# Designing a minibinder against a bacterial DUF1844 domain

A methionine, with a long and flexible nonpolar side chain, stands out on the helical surface of our target, a bacterial DUF1844 domain-containing protein. Around it lie leucines, valines, small polar residues, several acidic groups and a proline-bearing loop.

Target sequence: MTDPKSAGANPGGTELPGIDFSTLVLSLATSAMVHMGLVPDPEGGAAEKNLALAHQTIDTLEMLHAKTRGNLSDDETKLLQSVLYELRMSYVKARESKPA

Starting design, a 72-residue helical minibinder: SMSFAEAFEFFKKLVEEAKEKGSDPDEIRDYAAEQIRSGSSPDAAEFYDRFASDNGDEIIDAFFRVYLFRYQ

Co-folded model of the target and the binder:
Amino acid sequence: MTDPKSAGANPGGTELPGIDFSTLVLSLATSAMVHMGLVPDPEGGAAEKNLALAHQTIDTLEMLHAKTRGNLSDDETKLLQSVLYELRMSYVKARESKPA
Amino acid sequence: SMSFAEAFEFFKKLVEEAKEKGSDPDEIRDYAAEQIRSGSSPDAAEFYDRFASDNGDEIIDAFFRVYLFRYQ
């Protein structure tokens, strides 16, 4: 059989690849970071911070952590734990920087 | 100690540099992966050490997919 490199090939630039768990985790992490003002909104239009949504997204990741206990690879576990740790710390810092 | 926000911004810039050279998504992803694995800059080396040293292709692919979801 030929090189399996083509199994990871992007099928034409407009179609999104299938999602895996690590991609889901990073997508949610990026959303939380946008809501905390740490990463620019892709198109900028509604770029206002929303710490309630950031918190909700972090809670979603915490729920996923609980629901997936015992069912993740070592790499998936390390990523999710590291993401949660950093998002929690960033959320606390974002709250302190904008006491309204 | 590169944060996830810094990693995402570094990765986004790396992909955008690759897009200036060509538009094939597989070539763009491969260029980004090569820069990270080779430590072509201090940021690339730090990204590799924190995120990719044990499972480079899988995490790089995940960052690339997030880029596609948000900037396509």

All structures and binding changes described here come from computer prediction, and none is measured.

At the start, F4 on the binder's first helix lies among target residues including L26, M33, V83 and E86. The binder's fourth helix runs past target T23, L26, S27 and T30, and its R65 forms a salt bridge with target D20. Each trial makes two mutations in the running best and is compared with that design. Mutated positions always belong to the binder.

## Trial 1: A5->T/Q72->N

With A5->T/Q72->N, the design is a much poorer predicted binder. A5 only grazes target M33, L38 and V39, whereas threonine settles against M33. Nearby, binder F4 gains target A29 but loses L79, S82 and E86. Position 72 stays off the target. A β-branched, polar side chain at position 5 may disturb how the first helix sits. The starting design stays.

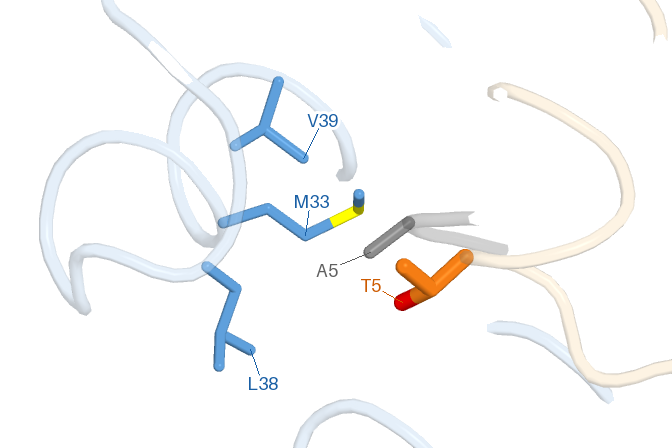
A5->T beside target M33, L38 and V39, with the old side chain gray, the new one orange and target residues blue. Each close-up shows one of several predicted models, with close polar atoms joined by dashes; the text follows the consensus of the predictions, so the two can differ.

## Trial 2: E6->S/I60->L

The pair E6->S/I60->L is expected to hurt binding. Neither position, in the first and fourth helices respectively, holds a lasting contact with the target before or after, so the contacts offer no explanation. Both mutations are dropped.

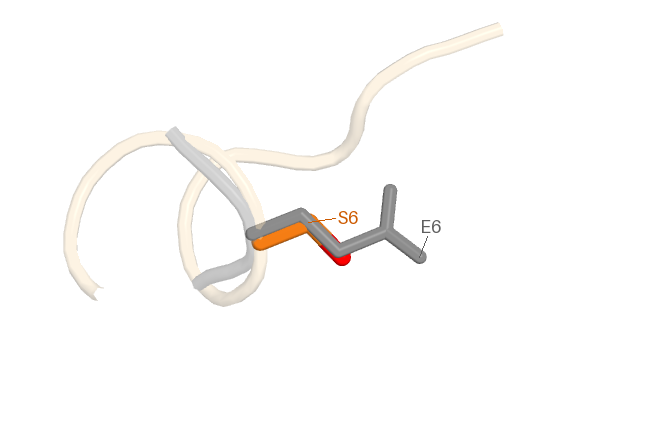
E6->S, with no target residue near enough to draw.

## Trial 3: Q35->E/F69->L

Q35->E/F69->L is predicted to impair binding. Position 35, in the second helix, remains off the interface. In the fourth helix, F69 brushes target S27, and leucine brushes I19 instead. Such faint contacts hardly account for the loss, and the running best is unchanged.

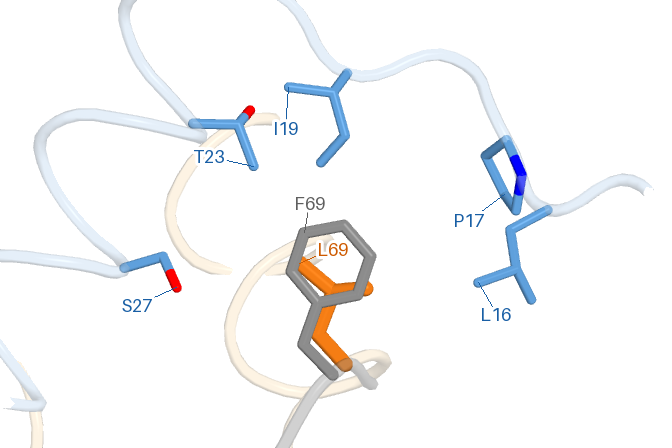
F69->L near target I19, T23 and S27.

## Trial 4: D26->N/R70->M

Making D26->N/R70->M is predicted to destabilize the complex. Binder position 26 does not engage the target. R70, in the fourth helix, lies against target T30 and hydrogen-bonds to S31. Methionine keeps T30 and reaches P42 but gives up that bond, while binder F8 loses T30. The flexible replacement may offer too little in return, and the pair is discarded.

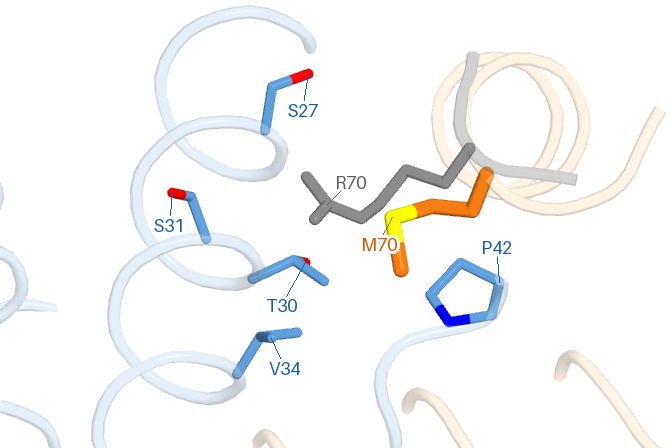
R70->M facing target T30, S31 and P42.

## Trial 5: L68->F/Y71->M

L68->F/Y71->M is predicted to be very damaging. Position 68 makes no sustained contact either way. Y71 rests on P42 in the target's loop, which methionine scarcely reaches. The binder shifts, its F8 leaves target T30, and its E58 approaches the like-charged target E76. Aromatic rings pair well with proline, so losing this one plausibly loosens the end of the helix. The starting design remains.

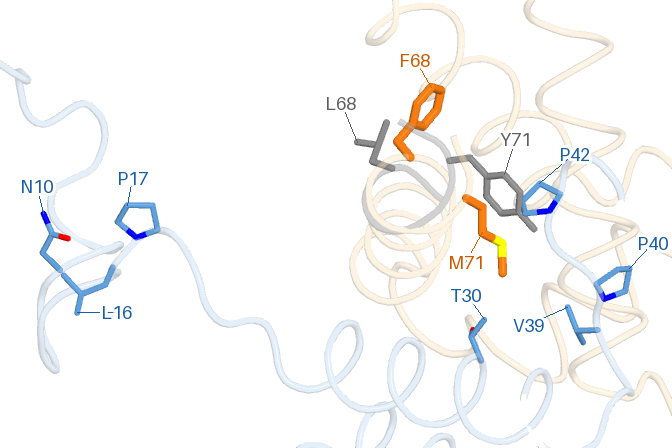
Y71->M and L68->F, with target V39, P40 and P42 among the residues drawn.

## Trial 6: F8->H/A62->L

F8->H/A62->L yields a far poorer predicted binder and is not kept. Histidine retains F8's contact with target T30 and adds V39. Leucine retains A62's contacts with target S22 and T23 and adds L26. Binder Y71 also gains a backbone hydrogen bond to target P40, though binder N55 no longer nestles against D75. More contact need not mean a better fit: leucine may crowd the helices, or histidine may be too polar for its surroundings.

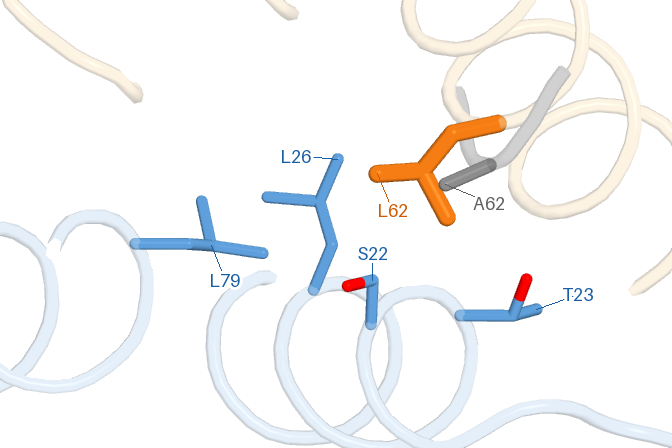
A62->L against target S22, T23 and L26.

## Trial 7: E9->L/F63->L

We find that E9->L/F63->L is expected to hurt. E9 only skims target V39 and P40, while leucine makes firm contact with V39, and binder Y71 picks up a bond to the P40 backbone. Position 63 touches target L26 in both forms. The smaller leucine may fill that space less well than phenylalanine, though the contacts do not establish this. Neither mutation is retained.

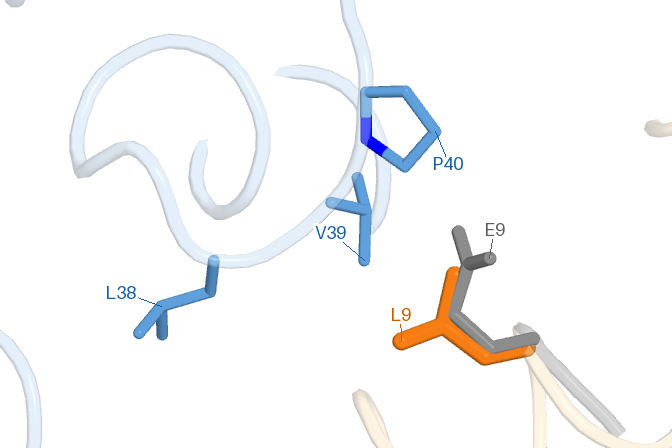
E9->L beside target L38, V39 and P40.

## Trial 8: R50->N/N55->K

The third-helix pair R50->N/N55->K is predicted to destabilize the complex severely. Asparagine loses R50's tenuous contact with target E86. Lysine stays beside target D75 but lacks the hydrogen bond N55 makes there, and binder F8 loses target T30. Placing a positive charge near an aspartate does not guarantee a salt bridge. The starting design is still the running best.

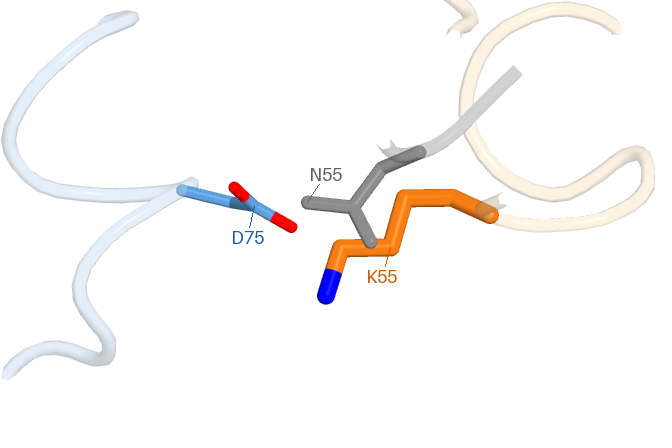
N55->K next to target D75.

## Trial 9: R50->Y/A62->W

R50->Y/A62->W is predicted to impair binding drastically. The variant cannot be placed reliably on the target, so its contacts are unknown. A62 sits close against target S22 and T23, where tryptophan probably has no room, although removing R50's charge near target E86 may also matter. The variant is set aside.

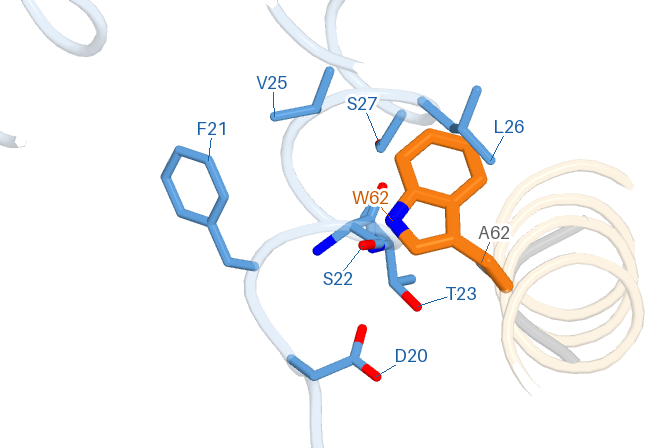
A62->W laid onto the earlier design's pose, near target S22, T23 and L26.

## Trial 10: F4->L/D54->F

F4->L/D54->F is predicted to improve binding. Leucine keeps target M33, V83 and E86, including the backbone hydrogen bond to E86, while giving up L26, L79 and S82. In the third helix, D54 merely grazes target K78, whereas phenylalanine lies against D75 and K78. Binder F51 also gains target L79. Leucine may fit the nonpolar patch more comfortably, and F54 removes a negative charge near D75. Both mutations enter the new running best.

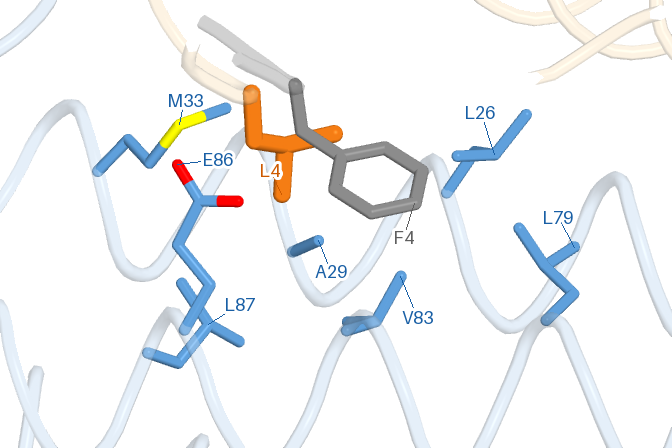
F4->L among target M33, V83, E86 and L87.

## Trial 11: R50->V/Y71->A

R50->V/Y71->A is expected to hurt greatly. In the running best, R50 now hydrogen-bonds to target S82 and forms a salt bridge with E86. Valine can do neither and just brushes K78. Alanine abandons Y71's contact with target P42, and binder R70 loses its bond to target S31. Separate parts of the interface suffer together, so the blame cannot be divided. The trial 10 design stays.

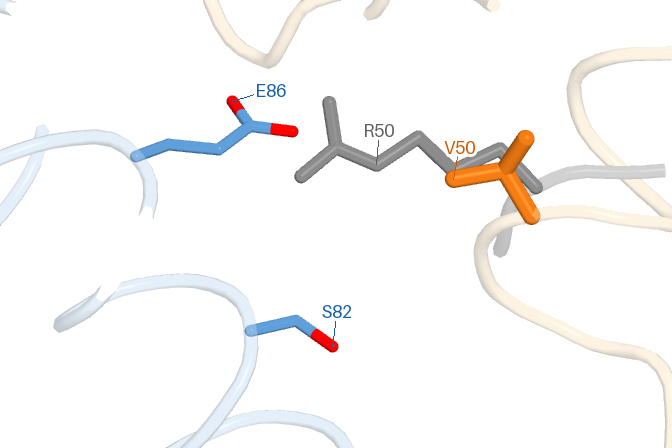
R50->V opposite target S82 and E86.

## Trial 12: F63->H/L68->K

The variant F63->H/L68->K is a much poorer predicted binder and is dropped. Histidine still touches target L26, but binder I59 loses target L79. Position 68 remains clear of the target. A polar ring is probably a poor partner for L26. Together with trial 7, this suggests that position 63 needs both bulk and nonpolar character.

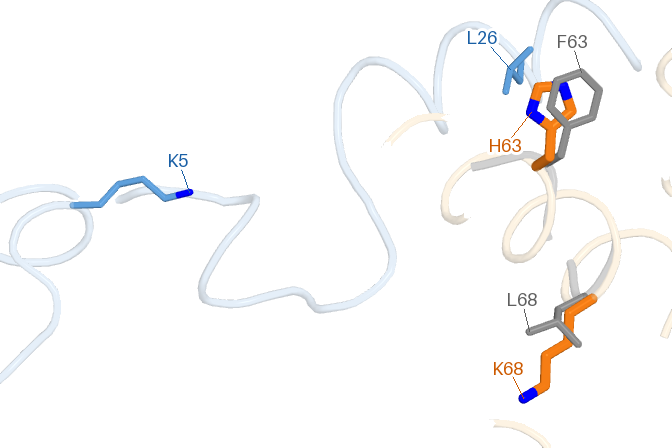
F63->H and L68->K, shown with target L26 and K5.

## Trial 13: A5->P/A62->S

A5->P/A62->S is predicted to stabilize the complex. Proline turns A5's glancing contacts with target M33, L38 and V39 into close ones, and a helix can accommodate proline near its beginning. Serine keeps A62's contacts with target S22 and T23 and adds hydrogen bonds to D20 and T23. It appears to suit a tight, polar spot where leucine and tryptophan may be too large. Both mutations are carried forward.

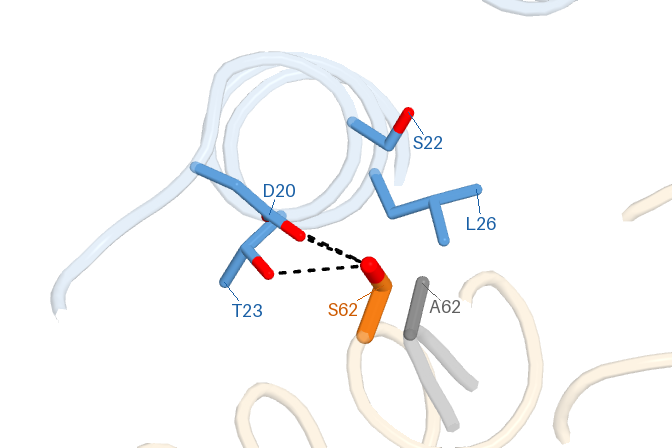
A62->S beside target D20, S22 and T23.

## Trial 14: L4->K/F54->Y

Introducing L4->K/F54->Y is predicted to be highly damaging. No dependable binding arrangement emerges. L4 sits among target M33, V83, E86 and L87, while F54 touches D75. Forcing a charge into the largely nonpolar surroundings of position 4 is a likelier cause than adding a hydroxyl at 54, but this is an inference. The trial 13 design stands.

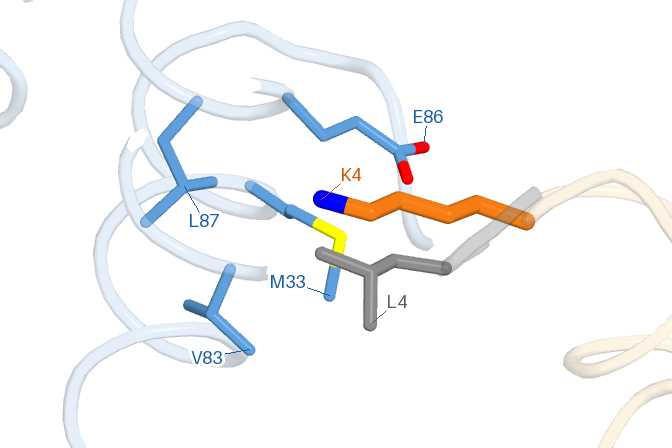
L4->K laid onto the earlier design's pose, among target M33, V83, E86 and L87.

## Trial 15: E9->I/R70->F

E9->I/R70->F gives a better predicted binder. Isoleucine meets target V39, where glutamate has no stable contact. Phenylalanine gives up R70's hydrogen bond to target S31 but covers S27, T30, S31 and P42. Binder F8 moves from target L26 and M33 to T30 and V39, binder P5 loses V39, and binder K12 gains P40. A broad ring may repay the lost bond in a way methionine does not in trial 4. This becomes the running best.

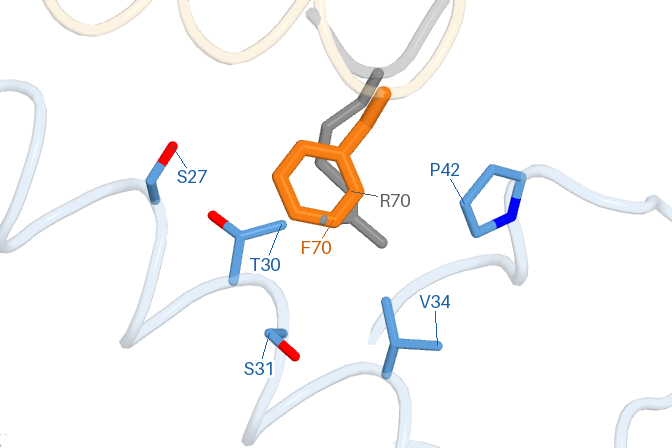
R70->F over target S27, T30, S31 and P42.

## Trial 16: V66->T/Y71->F

V66->T/Y71->F is predicted to impair binding sharply. V66 touches target L26, S27 and T30, but threonine keeps only L26. Phenylalanine retains target P42 yet loses P40, including Y71's hydrogen bond to its backbone. Binder K12 and I59 also lose target P40 and L26, respectively. Adding a hydroxyl in a snug site and removing one that has a partner could both be costly. Neither mutation is kept.

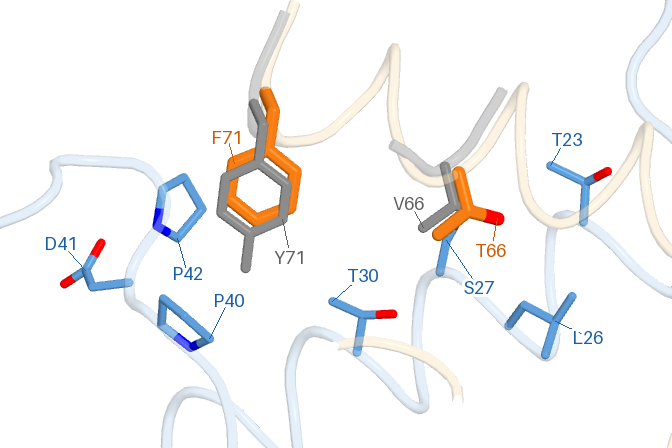
V66->T and Y71->F with target L26, S27, T30, P40 and P42.

## Trial 17: R50->Q/R65->I

R50->Q/R65->I is expected to hurt substantially. Glutamine only grazes target E86, losing R50's salt bridge there and its hydrogen bond to S82. Isoleucine keeps R65's contact with target T23 but loses P17 and the salt bridge with D20. Leaving these acidic groups without partners probably explains the loss. The trial 15 design stays.

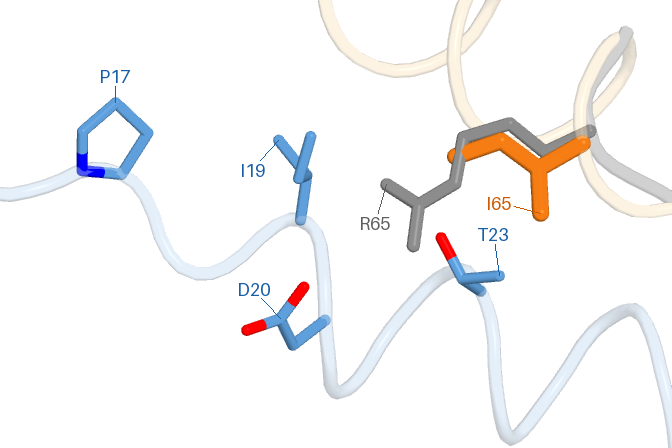
R65->I near target P17, D20 and T23.

## Trial 18: P5->A/R50->K

P5->A/R50->K is predicted to be tolerated, with essentially no change. Alanine makes only light contact where proline presses against target M33 and L38, and binder K12 loses target P40. Lysine loses R50's bond to target S82 but preserves the salt bridge with E86. Unless the mutations offset each other, proline is dispensable and positive charge is what counts at position 50. The running best is not replaced.

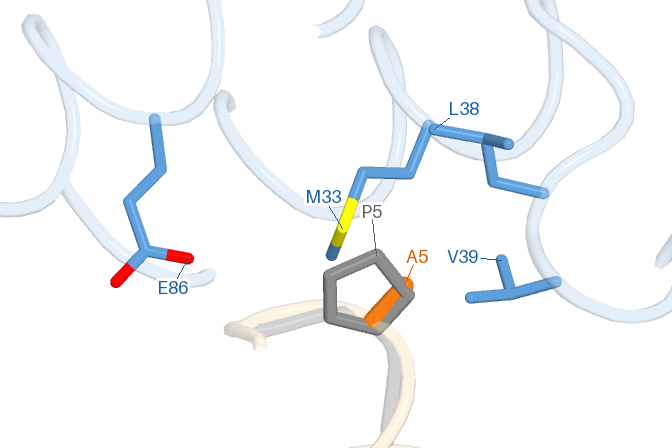
P5->A beside target M33, L38 and V39.

## What this target wants

The overall best is the trial 15 design, carrying F4->L/A5->P/E9->I/D54->F/A62->S/R70->F. It is a far better predicted binder than the start, and its interface is modelled with confidence.

Final sequence: SMSLPEAFIFFKKLVEEAKEKGSDPDEIRDYAAEQIRSGSSPDAAEFYDRFASFNGDEIIDSFFRVYLFFYQ

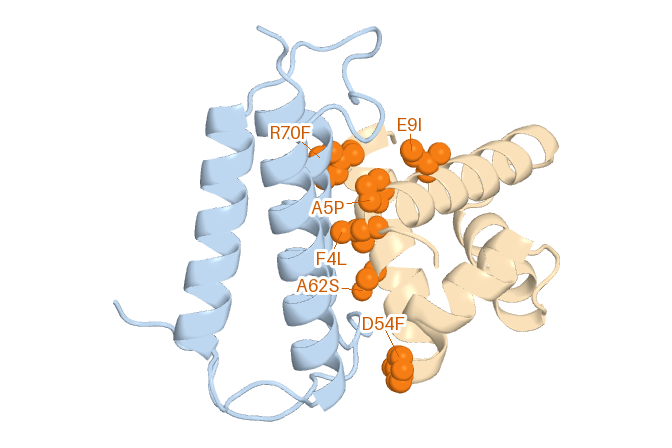
The final complex, with the target pale blue, the binder pale orange and side chains that differ from the start as orange spheres.

Because mutations come in pairs, individual preferences remain inferences. On the binder's first helix, the predictions favor nonpolar side chains: leucine at 4 against target M33 and V83, proline or alanine at 5, and F8 and I9 near target V39.

Along the fourth helix, they favor I59, F63 and V66 around target L26, a small serine at 62 bonding to target T23, and phenylalanine at 70 across target T30 and P42. Tyrosine at 71 supplies both a ring for the target's loop and a hydroxyl for the P40 backbone.

Positive charges are favored at the margins, with arginine or lysine at 50 for target E86 and arginine at 65 for target D20. F54 arrives in a favorable pair but has no firm contact in the final model, so its role is uncertain.

The predictions argue against charge at 4, threonine at 5, bulk at 62, polar replacements at 8, 63 or 66, loss of the tyrosine at 71, and neutral residues at 50 or 65.